Designing a minibinder against a DUF1572 protein

Target, a DUF1572 domain-containing protein from Bacteroidota: MTVFQSEFVAQSIFRIDENPPRIRKCLDLLSETEVWQRPSNSSNSIGNLILHLCGNVRQYAISSLGNLPDKRQRDKEFESKGGYSKAELIFLFEDTINEAKAVIREVNNTEWVKERNVQGFNFTGIAILIHVVEHLSYHTGQIAFYTKLLRDQQLGFYDDMDLNIKNDND

Starting binder, 78 residues: SDDDEEDERFFRLMDRLAKRMKRAIKRYKKGKESPKNFTNSMESIFKSLETLFEIFGVDDEEAAKVLIFFLFLFIFFK

Predicted complex (target, then binder):
């Protein structure tokens, strides 16, 4: 594994790992009912989004990068109106993330630039991992935004950090 | 009933972990997973199983039976 590939994998895993504690914090604030509440008829619940994240990560990282059968039923992710508690949802998400990371760490060097079909798209391994990282952050942001809307409360993701620190490139 | 639905969810999530273990063993046997990463995967799966017991309030006797089943999977397929 080259230095570039090692750094790419490490930084991708770092970004993937930012999502579970943020989602857990959101679920800690919300009731079981609020997790399955839709903001509008055209919008998905937080429960739907978590199931959707699990399905996407499995299809892209585990199935495609890991060369395993794709059994995803995407429509069912958005049809669910319950059936998982908060604890079960975060369990499912964290388990999916842990398996995806195990697969990502062992991707063969040539697979990063090799194209394959995933969800009907033709992507390299690099494109797939970038998508997984971006897609996780996208929906985690939606979950965080809706949580703040419901609770009118800061989420505290960076409470022990000073984010106003400036670069000292002078 | 509520108890029957809870049992179904527990078994569904337990089956998910069993399948994850079988997939990890398959990758390891095919040379697609290093011994270090395979060990980490097994530790992660057993930690997840302990979390599952906590979620569903599984007593020590039933947890031991499930753990023995997972240990047999690990032994026979590794």
């Amino acid at each position: 594994m080259t230095v570039f590939q090692s750094e790419f994998v490490a930084q991708s895993i770092f970004r993937i790992d930012e999502n579970p504690p943020r989602i857990r914090k959101c679920l800690d604030l919300l009731s079981e009912t609020e997790v399955w509440q839709r903001p509008s008829n055209s919008s998905n619940s937080i429960g739907n989004l978590i199931l959707h994240l699990c399905g996407n990560v499995r299809q892209y990282a585990i199935s495609s990068l890991g060369n395993l059968p794709d059994k995803r039923q995407r429509d069912k992710e958005f049809e669910s109106k319950g059936g998982y508690s908060k604890a079960e949802l975060i369990f499912l998400f964290e388990d999916t993330i842990n398996e995806a990371k195990a697969v990502i760490r062992e991707v063969n060097n040539t697979e990063w630039v090799k194209e394959r079909n995933v969800q009907g798209f033709n992507f390299t391994g690099i494109a797939i991992l970038i998508h997984v990282v971006e897609h996780l952050s996208y929906h985690t942001g939606q979950i965080a935004f809706y949580t703040k809307l419901l609770r009118d409360q800061q989420l505290g993701f960076y409470d022990d950090m000073d984010l106003n620190i400036k670069n000292d490139n002078d | 009933s509520d108890d029957d639905e809870e049992d179904e969810r527990f078994f569904r999530l337990m089956d998910r972990l069993a399948k994850r273990m079988k997939r990890a063993i398959k990758r390891y046997k095919k040379g697609k997973e290093s011994p270090k990463n395979f060990t980490n995967s097994m530790e992660s799966i057993f930690k997840s199983l302990e979390t599952l017991f906590e979620i569903f309030g599984v007593d020590d006797e039933e947890a031991a039976k499930v753990l023995i089943f997972f240990l047999f999977l690990f032994i026979f397929f590794k």

The site is a largely helical face of the target, running from nonpolar Ala87 and Phe91 past acidic Asp95 and Glu99 to Glu106. The binder meets it with two helices and the loop between them. All structures and binding effects here are computed, not measured, and may be mistaken. Each trial alters the binder and is compared with the working design, the best one so far.

Q: What comes of R23W, E33D, N37E and F56W? Binder Arg23 forms a salt bridge with target Glu99, loop residue Glu33 and nearby Asn37 meet target Glu106, and Phe56 lies against target Glu88.

A: Predicted affinity is about the same, so the starting design stays. The binder shifts: Trp23 only grazes Leu68, Asp33 has no steady partner, Glu37 touches Glu106 without a hydrogen bond, and Trp56 meets Ala87. A new salt bridge from binder Arg12 to Glu88 may offset the losses.

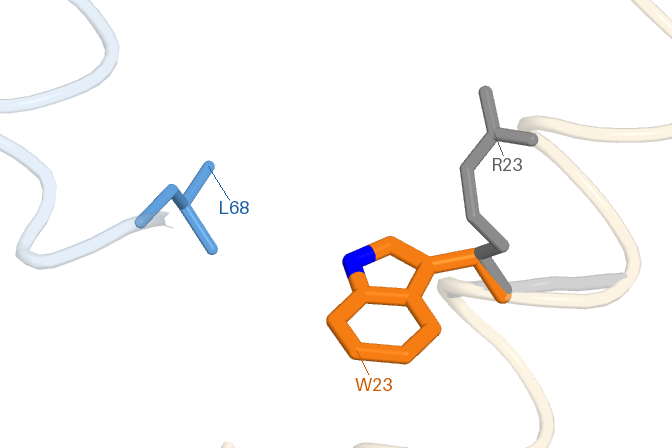
R23W is overlaid near target Leu68, with the old side chain gray, the new one orange and target residues blue. Dashes in these pictures mark polar contacts in a single prediction; some don't hold up in repeat predictions, and the text doesn't count them.

Q: What does R20E do? Arg20, in the binder's first helix, pairs with target Asp95 and rests against Asn98 and Glu99.

A: Predicted affinity is much lower. Glu20 puts a negative charge beside Asp95 and Glu99, probably turning attraction into repulsion.

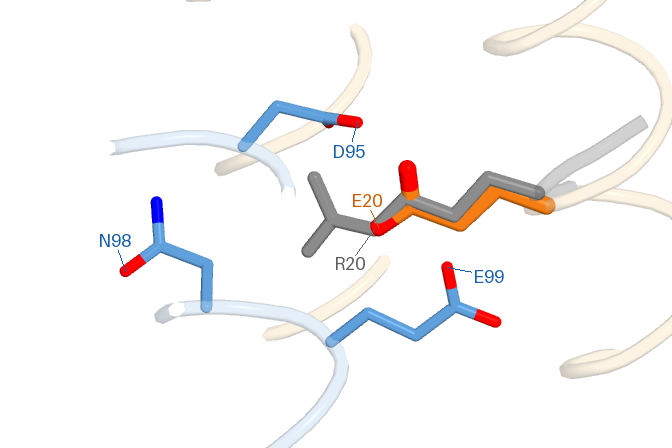
R20E is shown with target Asp95, Asn98 and Glu99.

Q: How do R9L, R12A, L17Y and E33R fare? Binder Arg9 pairs with target Glu88, Arg12 brushes Gly83 and Tyr84, Leu17 contacts Phe91, and Glu33 contacts Glu106.

A: The variant has far lower predicted affinity and no reliable placement. Tyrosine may be too bulky or polar beside Phe91, but no substitution can be blamed individually.

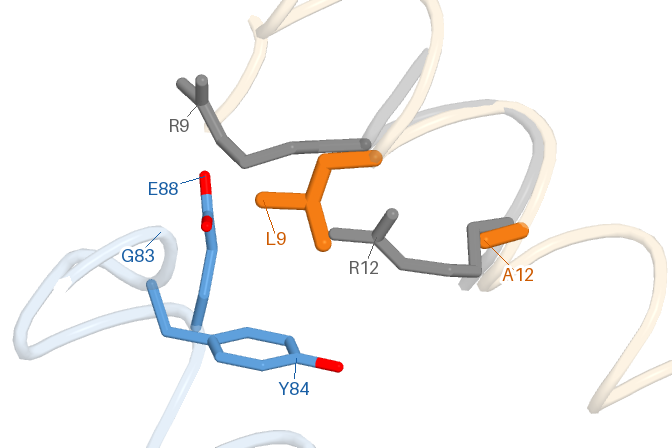
R9L and R12A are overlaid near target Gly83, Tyr84 and Glu88.

Q: What about R9E, L17W, R27L and E33D? Binder Arg9 and Arg27 form salt bridges with target Glu88 and Glu99 respectively, while Leu17 meets Phe91 and Glu33 meets Glu106.

A: Predicted affinity ends up far lower, with the binder's position uncertain. Removing positive charge opposite an acidic face could contribute, as could crowding by tryptophan.

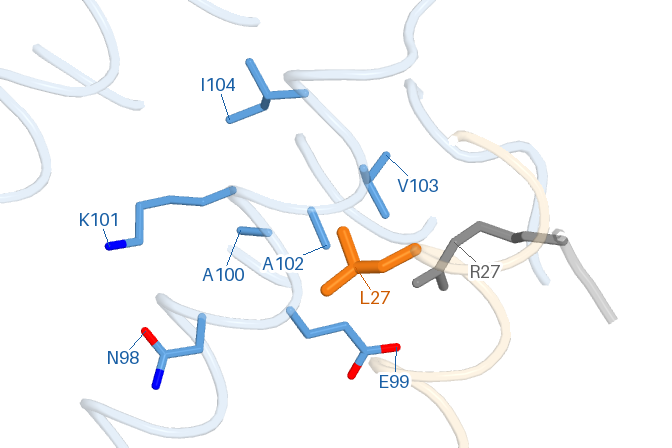
R27L is overlaid near target Asn98 through Ile104.

Q: What follows from R9N, R20Q, L52F and I55Y? Binder Arg9 and Arg20 pair with target Glu88 and Asp95, while Leu52 and Ile55, in the second helix, sit against target Phe91.

A: The set gives much lower predicted affinity and no trustworthy bound arrangement. Neutral amides cannot form salt bridges, and the larger rings may not fit around Phe91; either could matter.

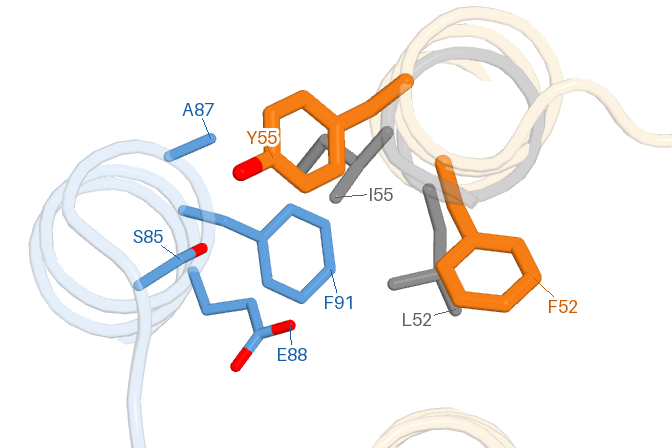
I55Y and L52F are overlaid near target Ser85, Ala87, Glu88 and Phe91.

Q: How does the binder take L13E, E33K, S34H and N37L? Its Leu13 touches target Glu88 and Phe91. Glu33, Ser34 and Asn37 gather at target Glu106, with Ser34 and Asn37 hydrogen-bonding to it.

A: Predicted affinity is far lower, and where the binder sits is unclear. A carboxylate between an acid and an aromatic ring is one plausible cause, and disrupted bonding to Glu106 is another.

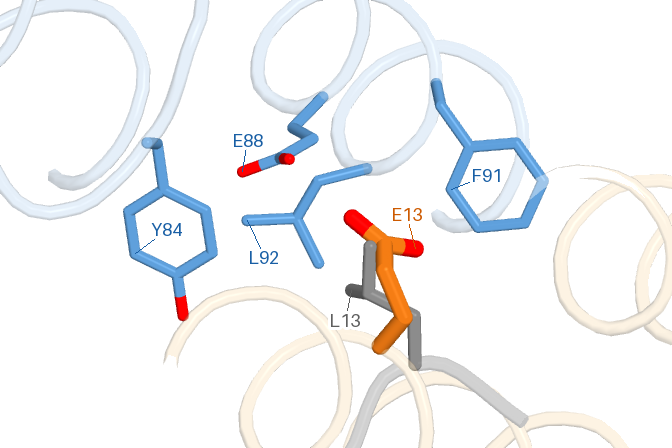
L13E is overlaid near target Tyr84, Glu88, Phe91 and Leu92.

Q: What does N37Q do? Asn37, early in the binder's second helix, hydrogen-bonds to target Glu106.

A: Predicted affinity is higher, and this becomes the working design. Gln37 touches Glu106 but loses the hydrogen bond. The binder shifts, its Arg20 gaining a salt bridge to target Glu99 and its Arg27 reaching Leu68. The benefit may come from that repositioning, since the local contact does not explain it.

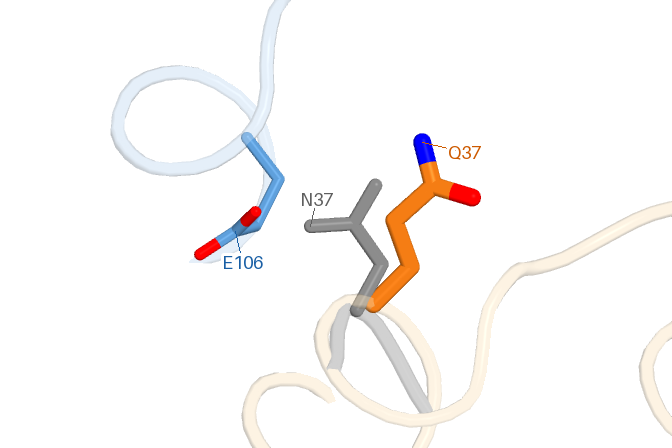
N37Q is overlaid beside target Glu106.

Q: What happens with R20Y? Binder Arg20 now forms salt bridges with target Asp95 and Glu99.

A: The result is lower predicted affinity. In a shifted complex, Tyr20 hydrogen-bonds to Asp95, including its backbone, and lies against Asn98. These neutral contacts apparently replace the charge pairing only in part.

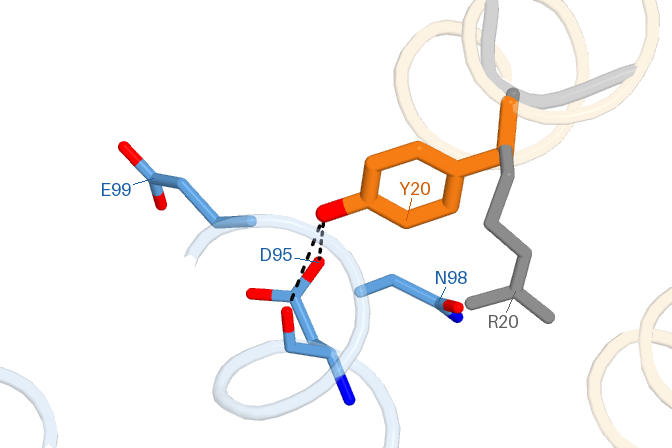
R20Y is overlaid near target Asp95, Asn98 and Glu99.

Q: What is the effect of N40S? Asn40, in the binder's second helix, touches target Ala102 and hydrogen-bonds to Glu106.

A: Predicted affinity comes out higher, so N40S joins N37Q in the working design. Ser40 hydrogen-bonds to the backbone of Ala102, and binder Gln37 now bonds to the backbone of Glu106. The shorter side chain probably lets the helices nestle together.

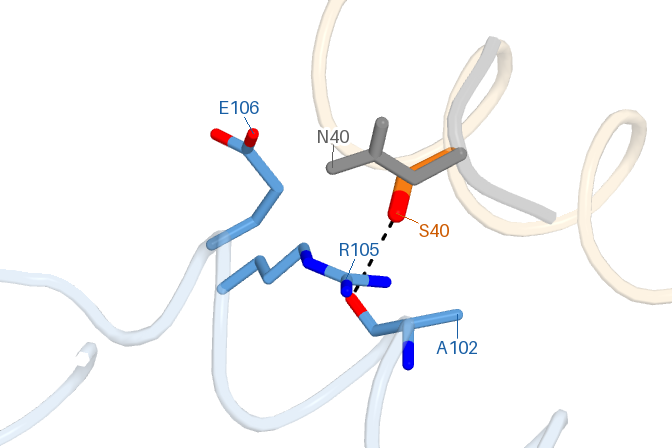
N40S is shown with target Ala102, Arg105 and Glu106.

Q: How do R16W, Q37Y, S44V and E54W perform? Binder Arg16 pairs with target Asp95, though near like-charged Arg58. Gln37 bonds to the target backbone at Glu106, Ser44 touches Asn98, and Glu54 pairs with Arg24.

A: They yield much lower predicted affinity. Trp16 lies against Arg58 and Leu92 and hydrogen-bonds to Asp95, Tyr37 meets Arg105 and Glu106, Val44 keeps Asn98, and Trp54 finds no lasting partner. The lost salt bridges, and the lost backbone bonds from binder positions 37 and 40, probably outweigh the added packing.

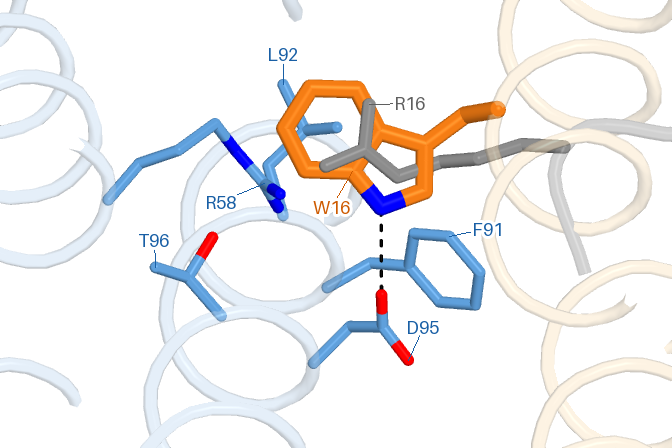
R16W is shown with target Arg58, Phe91, Leu92, Asp95 and Thr96.

Q: What does L52V do? Binder Leu52 rests against the ring of target Phe91.

A: Predicted affinity is far lower. Val52 still reaches Phe91, but the binder moves, its Leu13 leaving target Glu88 and its Arg16 leaving Leu92. Valine is shorter and less suited to helices, so it may support this cluster poorly.

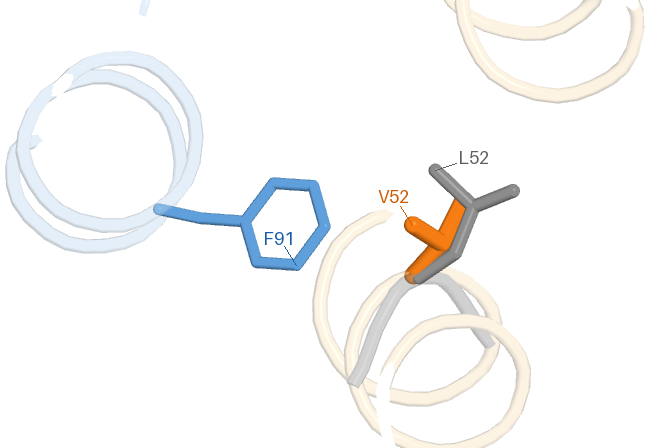
L52V is overlaid beside target Phe91.

Q: What results from R27S, K36A, S48D and L52K? Binder Arg27 touches target Leu68, and Lys36 skims Glu106. Ser48 hydrogen-bonds to Asp95 and Asn98 and, like Leu52, contacts Phe91.

A: This combination has much lower predicted affinity, without a dependable model of the complex. Asp48 would face acidic Asp95 and Lys52 would bring charge against Phe91, though neither is tested alone.

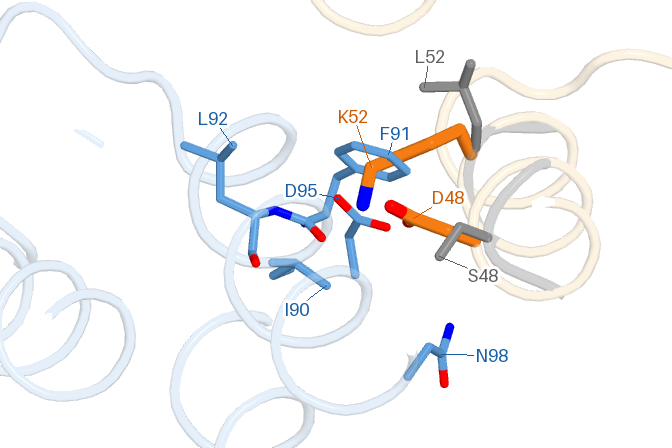
S48D and L52K are overlaid near target Ile90, Phe91, Leu92, Asp95 and Asn98.

Q: What does R20E do with Gln37 and Ser40 in place? Binder Arg20 pairs with target Asp95 and Glu99 and lies near Arg58.

A: Again, predicted affinity is far lower. Glu20 sits close to both acids, and the backbone bonds made by binder Gln37 and Ser40 disappear. Repulsion probably unsettles the wider interface.

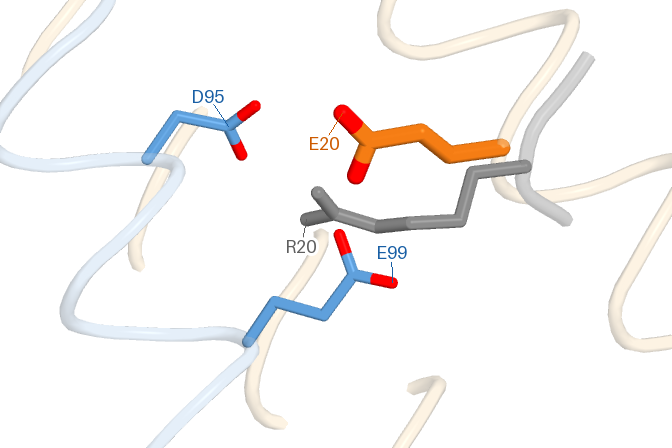
R20E is shown with target Asp95 and Glu99.

Q: And R20M, which replaces the same binder arginine, paired with target Asp95 and Glu99, with a long, uncharged side chain?

A: Predicted affinity is much lower, and no convincing placement emerges. Methionine offers neither charge nor strong hydrogen bonds, which suggests that length alone is insufficient here.

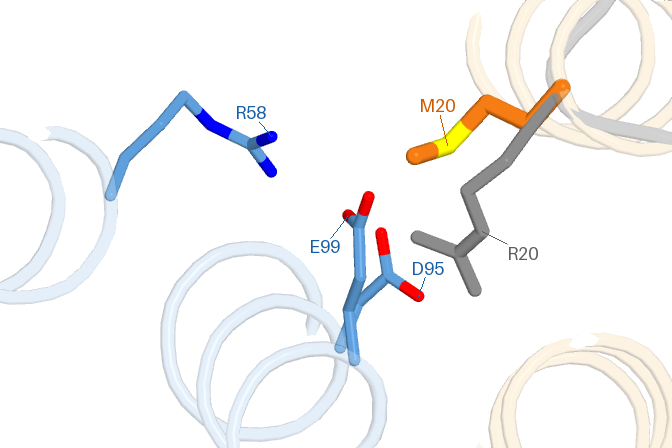
R20M is overlaid near target Arg58, Asp95 and Glu99.

Q: How do L13A, R20K, S40Y and L52K fare? Binder Leu13 and Leu52 flank target Phe91, Arg20 pairs with Asp95 and Glu99, and Ser40 bonds to the backbone of Ala102.

A: Together they leave predicted affinity far lower and the binding geometry unresolved. Weakened packing at Phe91 and crowding at Ala102 are plausible causes. Whether lysine alone could replace Arg20 remains open.

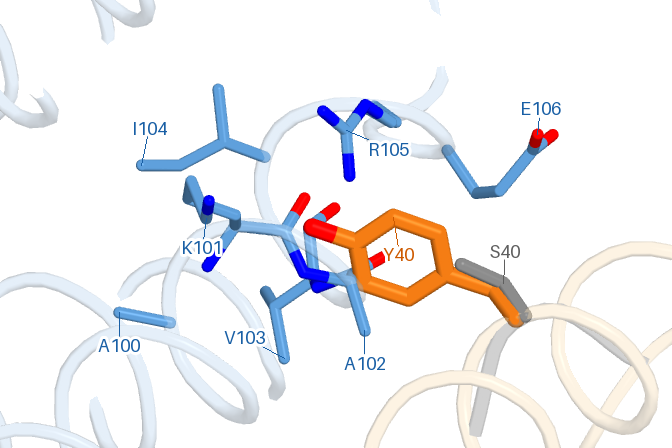
S40Y is overlaid near target Ala100 through Glu106.

Q: What comes of E6R, R9I, K36S and S41M? Binder Glu6 has no steady partner, Arg9 touches target Ser85 and pairs with Glu88, Lys36 skims Glu106, and Ser41 grazes Ala102.

A: Predicted affinity is higher, and all four enter the working design. Arg6 remains unpartnered, Ile9 lies against Glu88 without a salt bridge, Ser36 hydrogen-bonds to Glu106, and Met41 covers Glu99 and Ala102. The new bond and packing may explain the gain, but the credit cannot be divided.

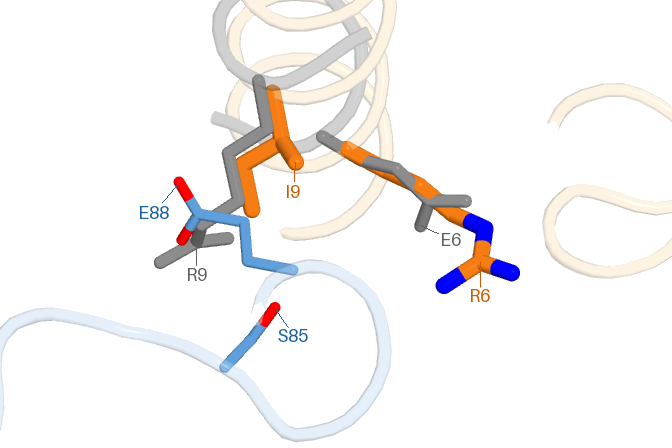
R9I and E6R are shown with target Ser85 and Glu88.

The best design overall carries E6R, R9I, K36S, N37Q, N40S and S41M. Its predicted affinity is far higher than the start's, and its interface is modelled with confidence.

Final binder: SDDDERDEIFFRLMDRLAKRMKRAIKRYKKGKESPSQFTSMMESIFKSLETLFEIFGVDDEEAAKVLIFFLFLFIFFK

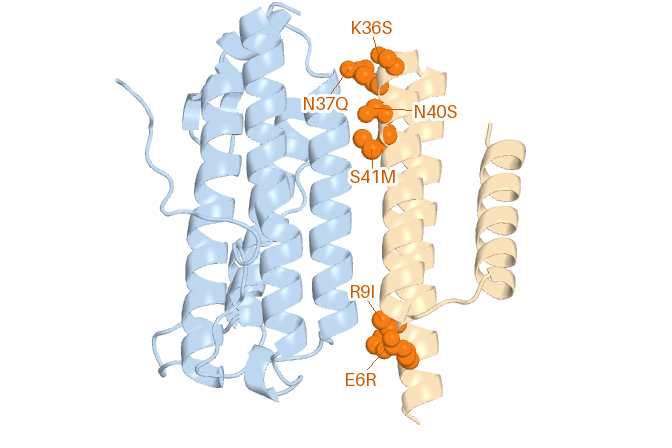
The final complex shows the target in pale blue, the binder in pale orange and the substituted side chains as orange spheres.

The predictions favor a binder that matches each region of this site. Opposite target Asp95 and Glu99, they favor arginine at binder position 20, where glutamate, methionine and tyrosine each do worse; binder Arg16 and Arg23 add further salt bridges. Around target Phe91, they favor leucine at binder position 52 over valine, with Leu13, Leu17 and Ile55 completing the nonpolar cluster. Near target Ala102 and Glu106, they favor glutamine at binder position 37 and a small serine at 40, both bonding to backbone. Binder Ser36 and Met41 are supported only as part of a group, and the salt bridge at position 9 appears dispensable in that setting.

The predictions most clearly argue against removing the positive charge at binder position 20 or shortening Leu52. Less certainly, since the evidence comes from combined substitutions, they discourage charges or larger rings against target Phe91, an acid at binder position 48, and bulk at position 40.